# Designing a minibinder for a tetracyclin repressor-like domain

The target, a tetracyclin repressor-like C-terminal domain-containing protein from Actinomycetes: MDLVDRYGQDGGGRADERPTGETVKTRLGRLLAIQEQLLTNLHSLRDLVQWLDEVVRLERGRDDEICPLADLAELLADGDEAGRSAVRACFAAWESLLAVGITGVRDNGELAADVDPERLATGLMAALQGGLLLARTTRDVRRLEVALDIALGYVRTHAVTP

The starting binder, 70 residues long: MSRSIRELFRELERAIREGDFAAAASTVDELIDRILESPPSEKTALVQILLEMILAFIIKEEIRERRRRH

Folding the sequences together gives this model.
Amino acid sequence: MDLVDRYGQDGGGRADERPTGETVKTRLGRLLAIQEQLLTNLHSLRDLVQWLDEVVRLERGRDDEICPLADLAELLADGDEAGRSAVRACFAAWESLLAVGITGVRDNGELAADVDPERLATGLMAALQGGLLLARTTRDVRRLEVALDIALGYVRTHAVTP
Amino acid sequence: MSRSIRELFRELERAIREGDFAAAASTVDELIDRILESPPSEKTALVQILLEMILAFIIKEEIRERRRRH
């Protein structure tokens, strides 16, 4: 059955002109916007901790061995400036999202007014990404838990609660 | 046939690893729909995991594109 489709499809249009990698990349912007909206609704240190606890819970439940961050290690091992620029852009986007969340906690009065949310976000991002990398490569989610506990402990040193 | 969020993450991982970009994009769209239907307590964390996977894909594509141009 070859079936000559007459497609034609009636028109003979070609449906595959889109760049395939670009199709996935456009989803990144939508997801970043969704995450920013969700993190803007964080108003307390408890909310921040609960969010990161849920990330740990989801990581514990994953049953695959693929480590998305292994590609980052390969890119950095090349030592190439284009690869470094790509990594910098990705981390900047994620640090900005964490800074949105921390800013909300500070503005709600739970962190010292003079705290720099971007500085705390860099530390928390390092803990999150390094913890995920270690947890995936050693198959031990406790590495992520420890990294986040230490980073959140530092955030707590800026807390204003009783 | 509706797939669970766990099955969708597995399919996304496969599609990224194998360079099946049409399947990856379709799977991301379905994941977004399922995540937006999830309880609020889970949404932010699920989006974070999906962001991690898409970022890994983007980095892998950057490596692949660089190698093609050399």

The site is mostly helical. Target Leu28, Leu31, Leu32, Trp51 and Trp94 provide hydrophobic surface, with polar Gln35 and Gln129 alongside and acidic Asp71, Glu74, Asp78 and Asp80 at one end. The binder's third helix lies along this surface, its second meets the region around target Arg27, and its first reaches the loop bearing target Ile66.

All structures and effects on binding here come from prediction and are best read as reasonable guesses, with nothing measured. Each candidate is compared with the parent sequence, the best design so far, and mutations always belong to the binder.

1. Engineered into the parent sequence, phenylalanine in place of Ile32 and glutamate in place of Ile63 are predicted to loosen binding greatly. Ile32 rests against target Arg30 and Leu31, and Ile63 against target Glu74 and Leu75. The candidate cannot be placed reliably, so its contacts are unknown. The ring may be too bulky, or the new charge repelled by Glu74.

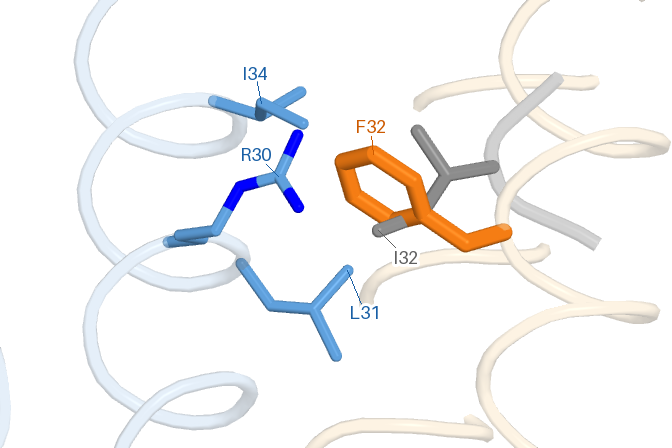
Phenylalanine in place of Ile32 near target Arg30, Leu31 and Ile34, with the old side chain gray, the new one orange and target residues blue. Throughout, dashed lines are the polar contacts of just the one model drawn; the text goes by what most predictions agree on, which may be fewer bonds.

2. As a variant of the parent sequence, glutamate in place of Asp29 is a weaker predicted binder. On the second helix, Asp29 forms a salt bridge with target Arg27. The longer glutamate keeps it and also reaches target Arg30, so local contacts do not explain the decline. Elsewhere, binder Glu42 loses its bridge to target Arg57, which may contribute.

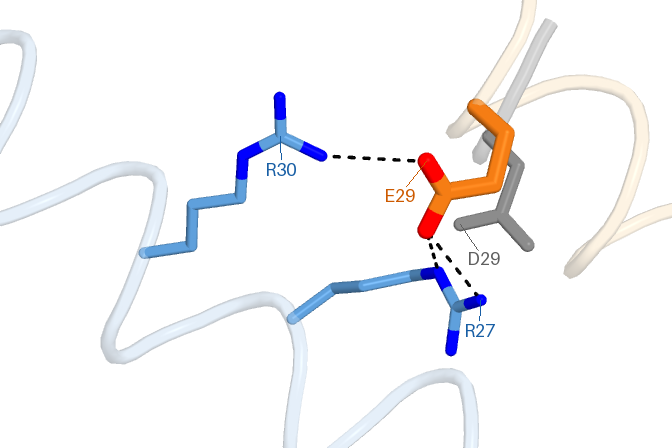
Glutamate in place of Asp29, with target Arg27 and Arg30.

3. With asparagine in place of Leu51 and valine in place of Phe57, modelled binding is essentially unaltered. Midway along the third helix, Leu51 meets target Leu31, Leu32, Gln35 and Trp94. Asparagine gives up the leucines but hydrogen-bonds to Gln35, perhaps offsetting the loss. Val57 retains the ring's contact with target Val24 and adds Gly21. The parent sequence stays.

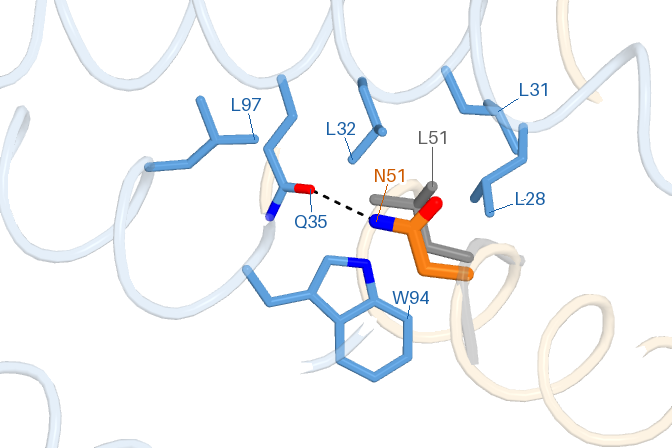
Asparagine in place of Leu51, with target Leu31, Leu32, Gln35 and Trp94.

4. Leucine in place of Ala25, compared with the parent sequence, is predicted to enhance affinity. From the second helix, alanine reaches only target Thr23, whereas leucine extends to Val24 and Arg27 too. The larger side chain probably buries surface that a methyl group leaves exposed. This candidate becomes the parent sequence.

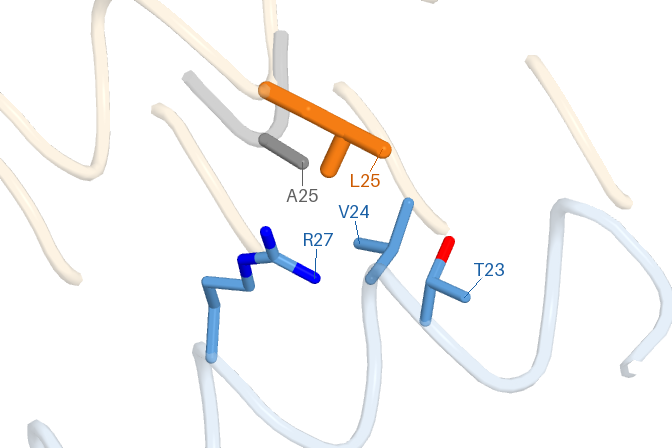
Leucine in place of Ala25, with target Thr23, Val24 and Arg27.

5. The expected effect of glutamine in place of Arg66 is that binding gets neither stronger nor weaker. Near the end of the third helix, arginine forms salt bridges with target Asp78 and Asp80, while glutamine offers a hydrogen bond to Asp80. Salt bridges at an interface's edge compete with water, which may explain the indifference. Arg66 stays.

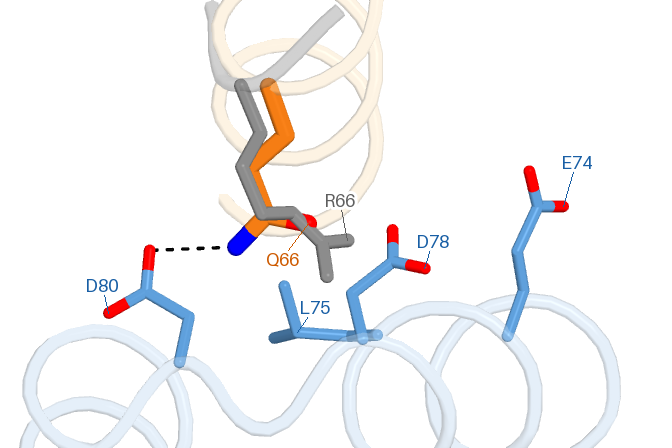
Glutamine in place of Arg66, with target Glu74, Leu75, Asp78 and Asp80.

6. Here is the prediction for leucine in place of both Ile58 and Glu61: binding is up. Binder position 58 keeps target Val24 and trades Leu28 for Lys25. Glu61 only grazes target Thr20, but Leu61 settles against Pro19 and Thr20, and binder Leu25 now lies against Glu17, Pro19 and Arg27. Better hydrophobic cover of this target loop is a plausible cause, though neither mutation is tested alone. Both enter the parent sequence.

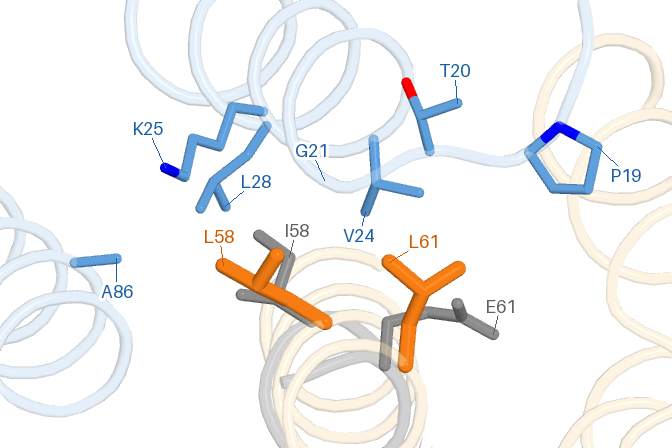
Leucine in place of Ile58 and Glu61, with target Pro19, Thr20, Val24, Lys25 and Leu28.

7. Introduced into the parent sequence, methionine in place of Ile49 is expected to preserve binding. Both side chains reach from the third helix to target Leu58 and Arg62, so the flexible methionine seems to do the same job. Ile49 stays.

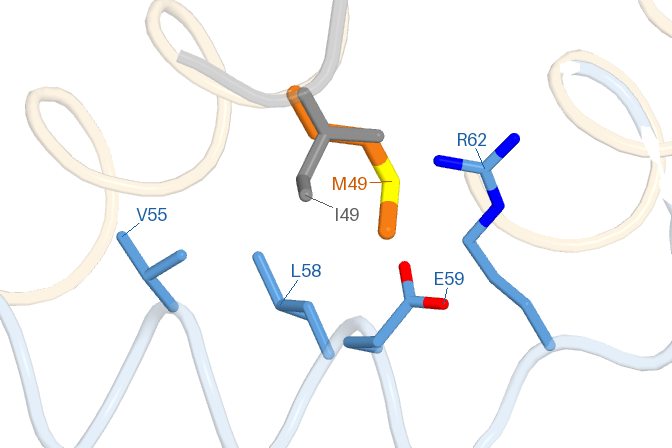
Methionine in place of Ile49, with target Leu58 and Arg62.

8. The variant with alanine in place of Thr44 and valine in place of Ala56 is a weaker predicted binder. Early in the third helix, Ala44 keeps a backbone hydrogen bond to target Gln35 but loses the one to Trp51, along with contact to Leu39. Ala56 touches target Pro68, and valine also presses against Asp71 and Leu72, while binder Lys60 loses its packing against Asp71. A branched side chain may crowd this spot.

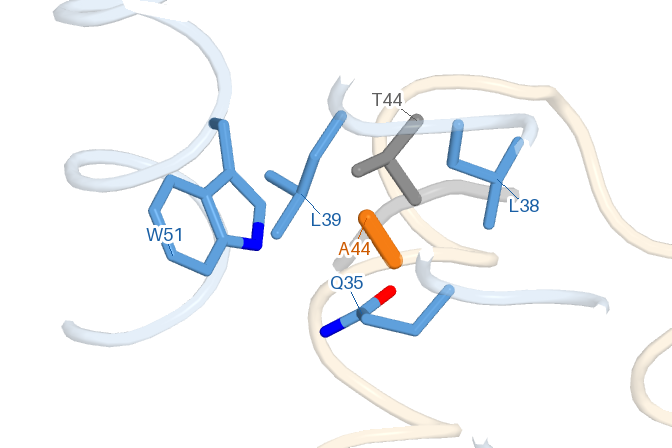
Alanine in place of Thr44, with target Gln35, Leu38, Leu39 and Trp51.

9. With alanine in place of Thr44 and glutamate in place of Ile49, computed binding is about unchanged. Ala44 again loses target Leu39 but maintains the backbone hydrogen bonds to Gln35 and Trp51. Glu49 exchanges packing against target Leu58 and Arg62 for a salt bridge with Arg62. This casts suspicion on Val56 in the previous candidate, unless Glu49 masks a cost of Ala44. Neither mutation is kept.

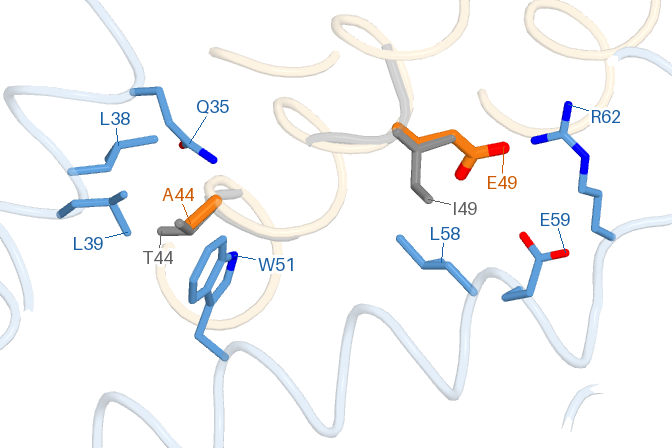
Alanine in place of Thr44 and glutamate in place of Ile49, with target Gln35, Trp51, Leu58 and Arg62.

10. Leucine in place of Lys43 with methionine in place of Thr44 is predicted to preserve the parent sequence's affinity. Leu43 touches target Leu38, as lysine does. Met44 retains the threonine's contacts and adds target Leu42. Hydrogen bonds made through the backbone need no particular side chain, which may explain this tolerance. The parent sequence stays.

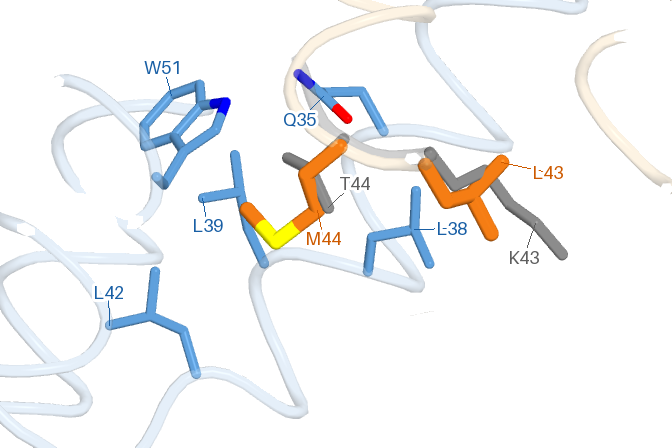
Methionine in place of Thr44 and leucine in place of Lys43, with target Gln35, Leu38, Leu39, Leu42 and Trp51.

11. The predicted effect of phenylalanine in place of Leu25 and isoleucine in place of Leu46 is that binding gets weaker. The ring keeps target Arg27 but leaves Glu17 and Pro19 for Thr23 and Val24. On the third helix, Ile46 only brushes target Leu58, which leucine meets properly. Both mutations are hydrophobic, so the trouble is probably shape, at either position.

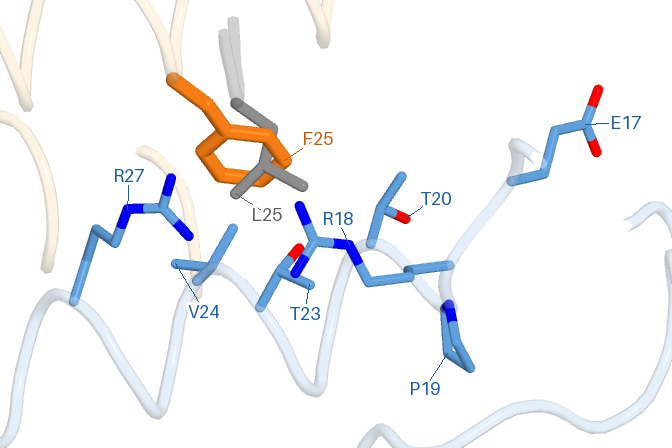
Phenylalanine in place of Leu25, with target Glu17, Pro19, Thr23, Val24 and Arg27.

12. Here is the prediction for methionine in place of Leu51 and alanine in place of Glu52: binding is down. Met51 keeps the leucine's partners and adds target Leu28. Glu52 lies against target Trp94 and Leu132 and hydrogen-bonds to Gln129, whereas alanine hardly reaches Trp94. That loss is the likelier cause, though it is not isolated.

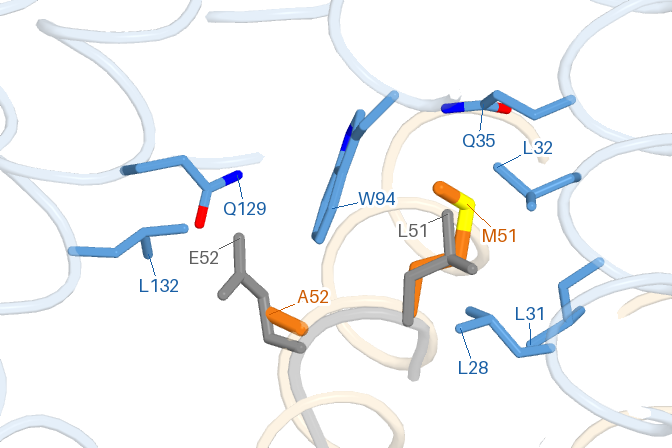
Methionine in place of Leu51 and alanine in place of Glu52, with target Leu28, Trp94, Gln129 and Leu132.

13. Built into the parent sequence, histidine in place of Leu25 and valine in place of Leu58 are predicted to loosen binding sharply. His25 hydrogen-bonds to target Arg27 but leaves Glu17 and Pro19. The shorter Val58 loses target Val24, and binder Leu61 slips off Pro19 and Thr20. Together they appear to undo the cover over the target loop.

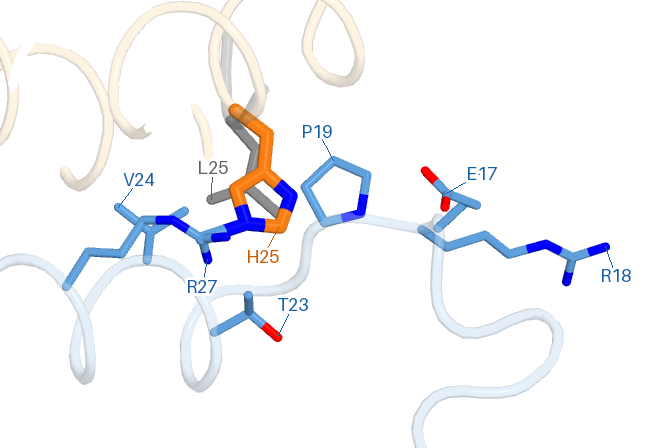
Histidine in place of Leu25, with target Glu17, Pro19, Thr23 and Arg27.

14. As a variant of the parent sequence, tyrosine in place of Ile59 is a much weaker predicted binder. Ile59 nestles among target Pro68, Asp71, Leu72, Leu75 and Val87. Tyrosine loses Pro68 and Asp71 and extends to Gly83. Far along the same helix, binder Thr44 loses its backbone hydrogen bonds, suggesting that an oversized ring displaces the helix.

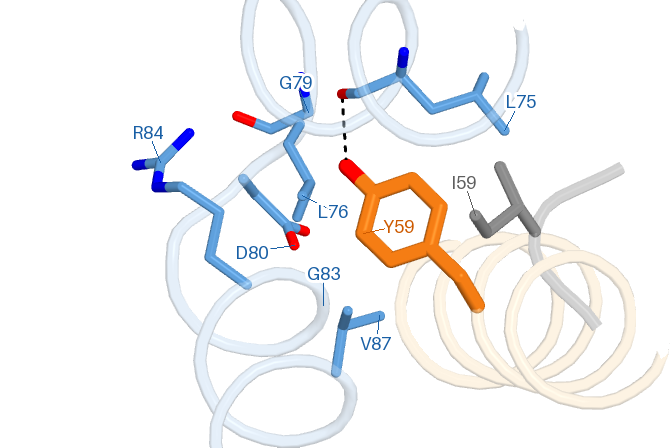
Tyrosine in place of Ile59, with target Leu75, Gly83 and Val87.

15. With tryptophan in place of Asp29 and serine in place of Leu58, modelled binding is greatly reduced. No trustworthy arrangement of the complex emerges. Tryptophan cannot form the aspartate's salt bridge with target Arg27, and small, polar serine is unlikely to cover target Val24 and Lys25 as leucine does. Either could be responsible.

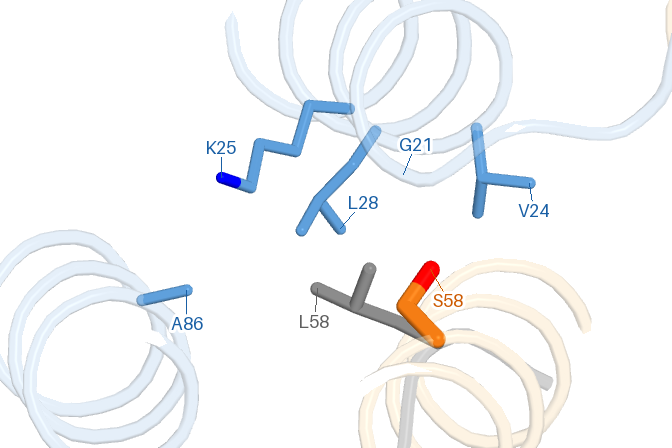
Serine in place of Leu58, laid onto the parent sequence's pose, with target Val24, Lys25 and Leu28.

16. Lysine in place of Arg17, compared with the parent sequence, is predicted to leave affinity much the same. On the first helix, arginine skims target Ile66 and lysine makes fuller contact. The charge is conserved, and the position seems peripheral. Arg17 stays.

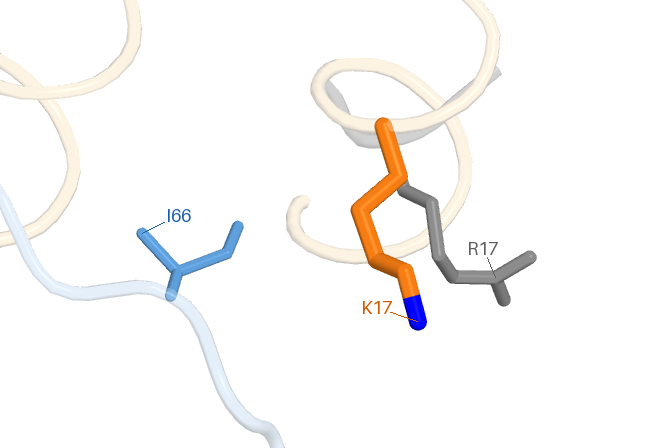
Lysine in place of Arg17, with target Ile66.

17. The expected effect of tyrosine in place of Leu25 and asparagine in place of Asp29 is that binding gets weaker. Both new residues hydrogen-bond to target Arg27, but the salt bridge is gone. Tyr25 trades target Glu17 for Thr23, and binder Leu61 loses target Pro19. Neutral hydrogen bonds apparently fail to repay the lost charge pairing or altered packing.

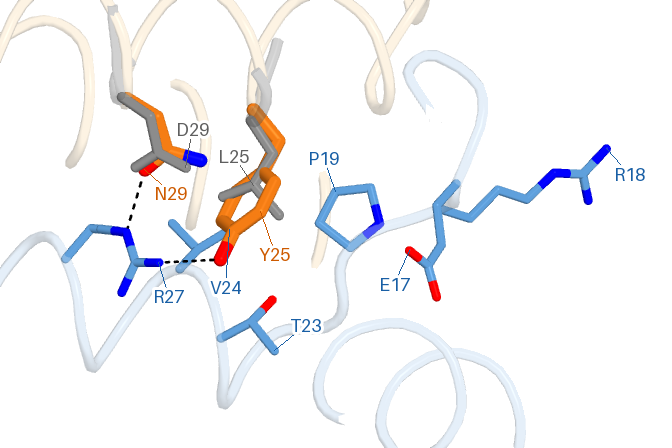
Tyrosine in place of Leu25 and asparagine in place of Asp29, with target Glu17, Pro19, Thr23 and Arg27.

The best design is candidate 6, with leucine in place of Ala25, Ile58 and Glu61. Its interface is confidently modelled, and its predicted binding is far better than that of the starting binder.

Its sequence: MSRSIRELFRELERAIREGDFAAALSTVDELIDRILESPPSEKTALVQILLEMILAFLIKLEIRERRRRH

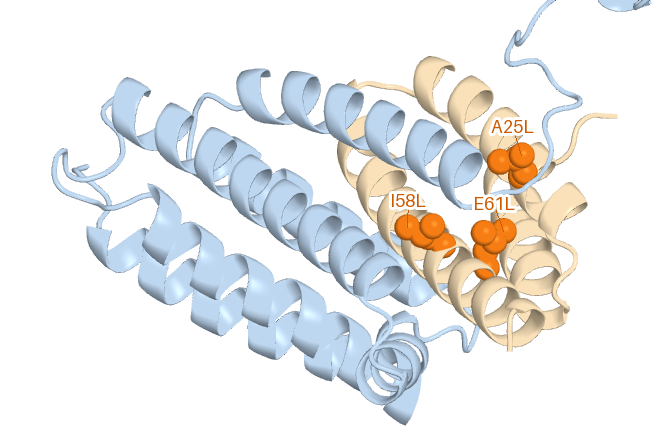
The final complex, with the target pale blue, the binder pale orange and side chains that differ from the start as orange spheres.

The predictions favor a binder whose third helix fits closely along the target, with medium-sized aliphatic side chains at the key positions. They favor leucine at binder positions 25, 58 and 61, covering the target stretch from Glu17 to Arg27, and isoleucine at 59, among target Leu72, Leu75 and Val87. Among polar residues, they favor Asp29 opposite target Arg27 and probably Glu52 beside target Trp94 and Gln129. Binder positions 17, 43, 44, 49 and 66 appear more forgiving.

The predictions argue against tyrosine at binder position 59 and glutamate at 29. On the evidence of paired mutations only, they also discourage rings at 25, smaller residues at 52 or 58, valine at 56, and phenylalanine at 32 combined with glutamate at 63. Throughout, fitting the available space appears to matter more than adding contacts.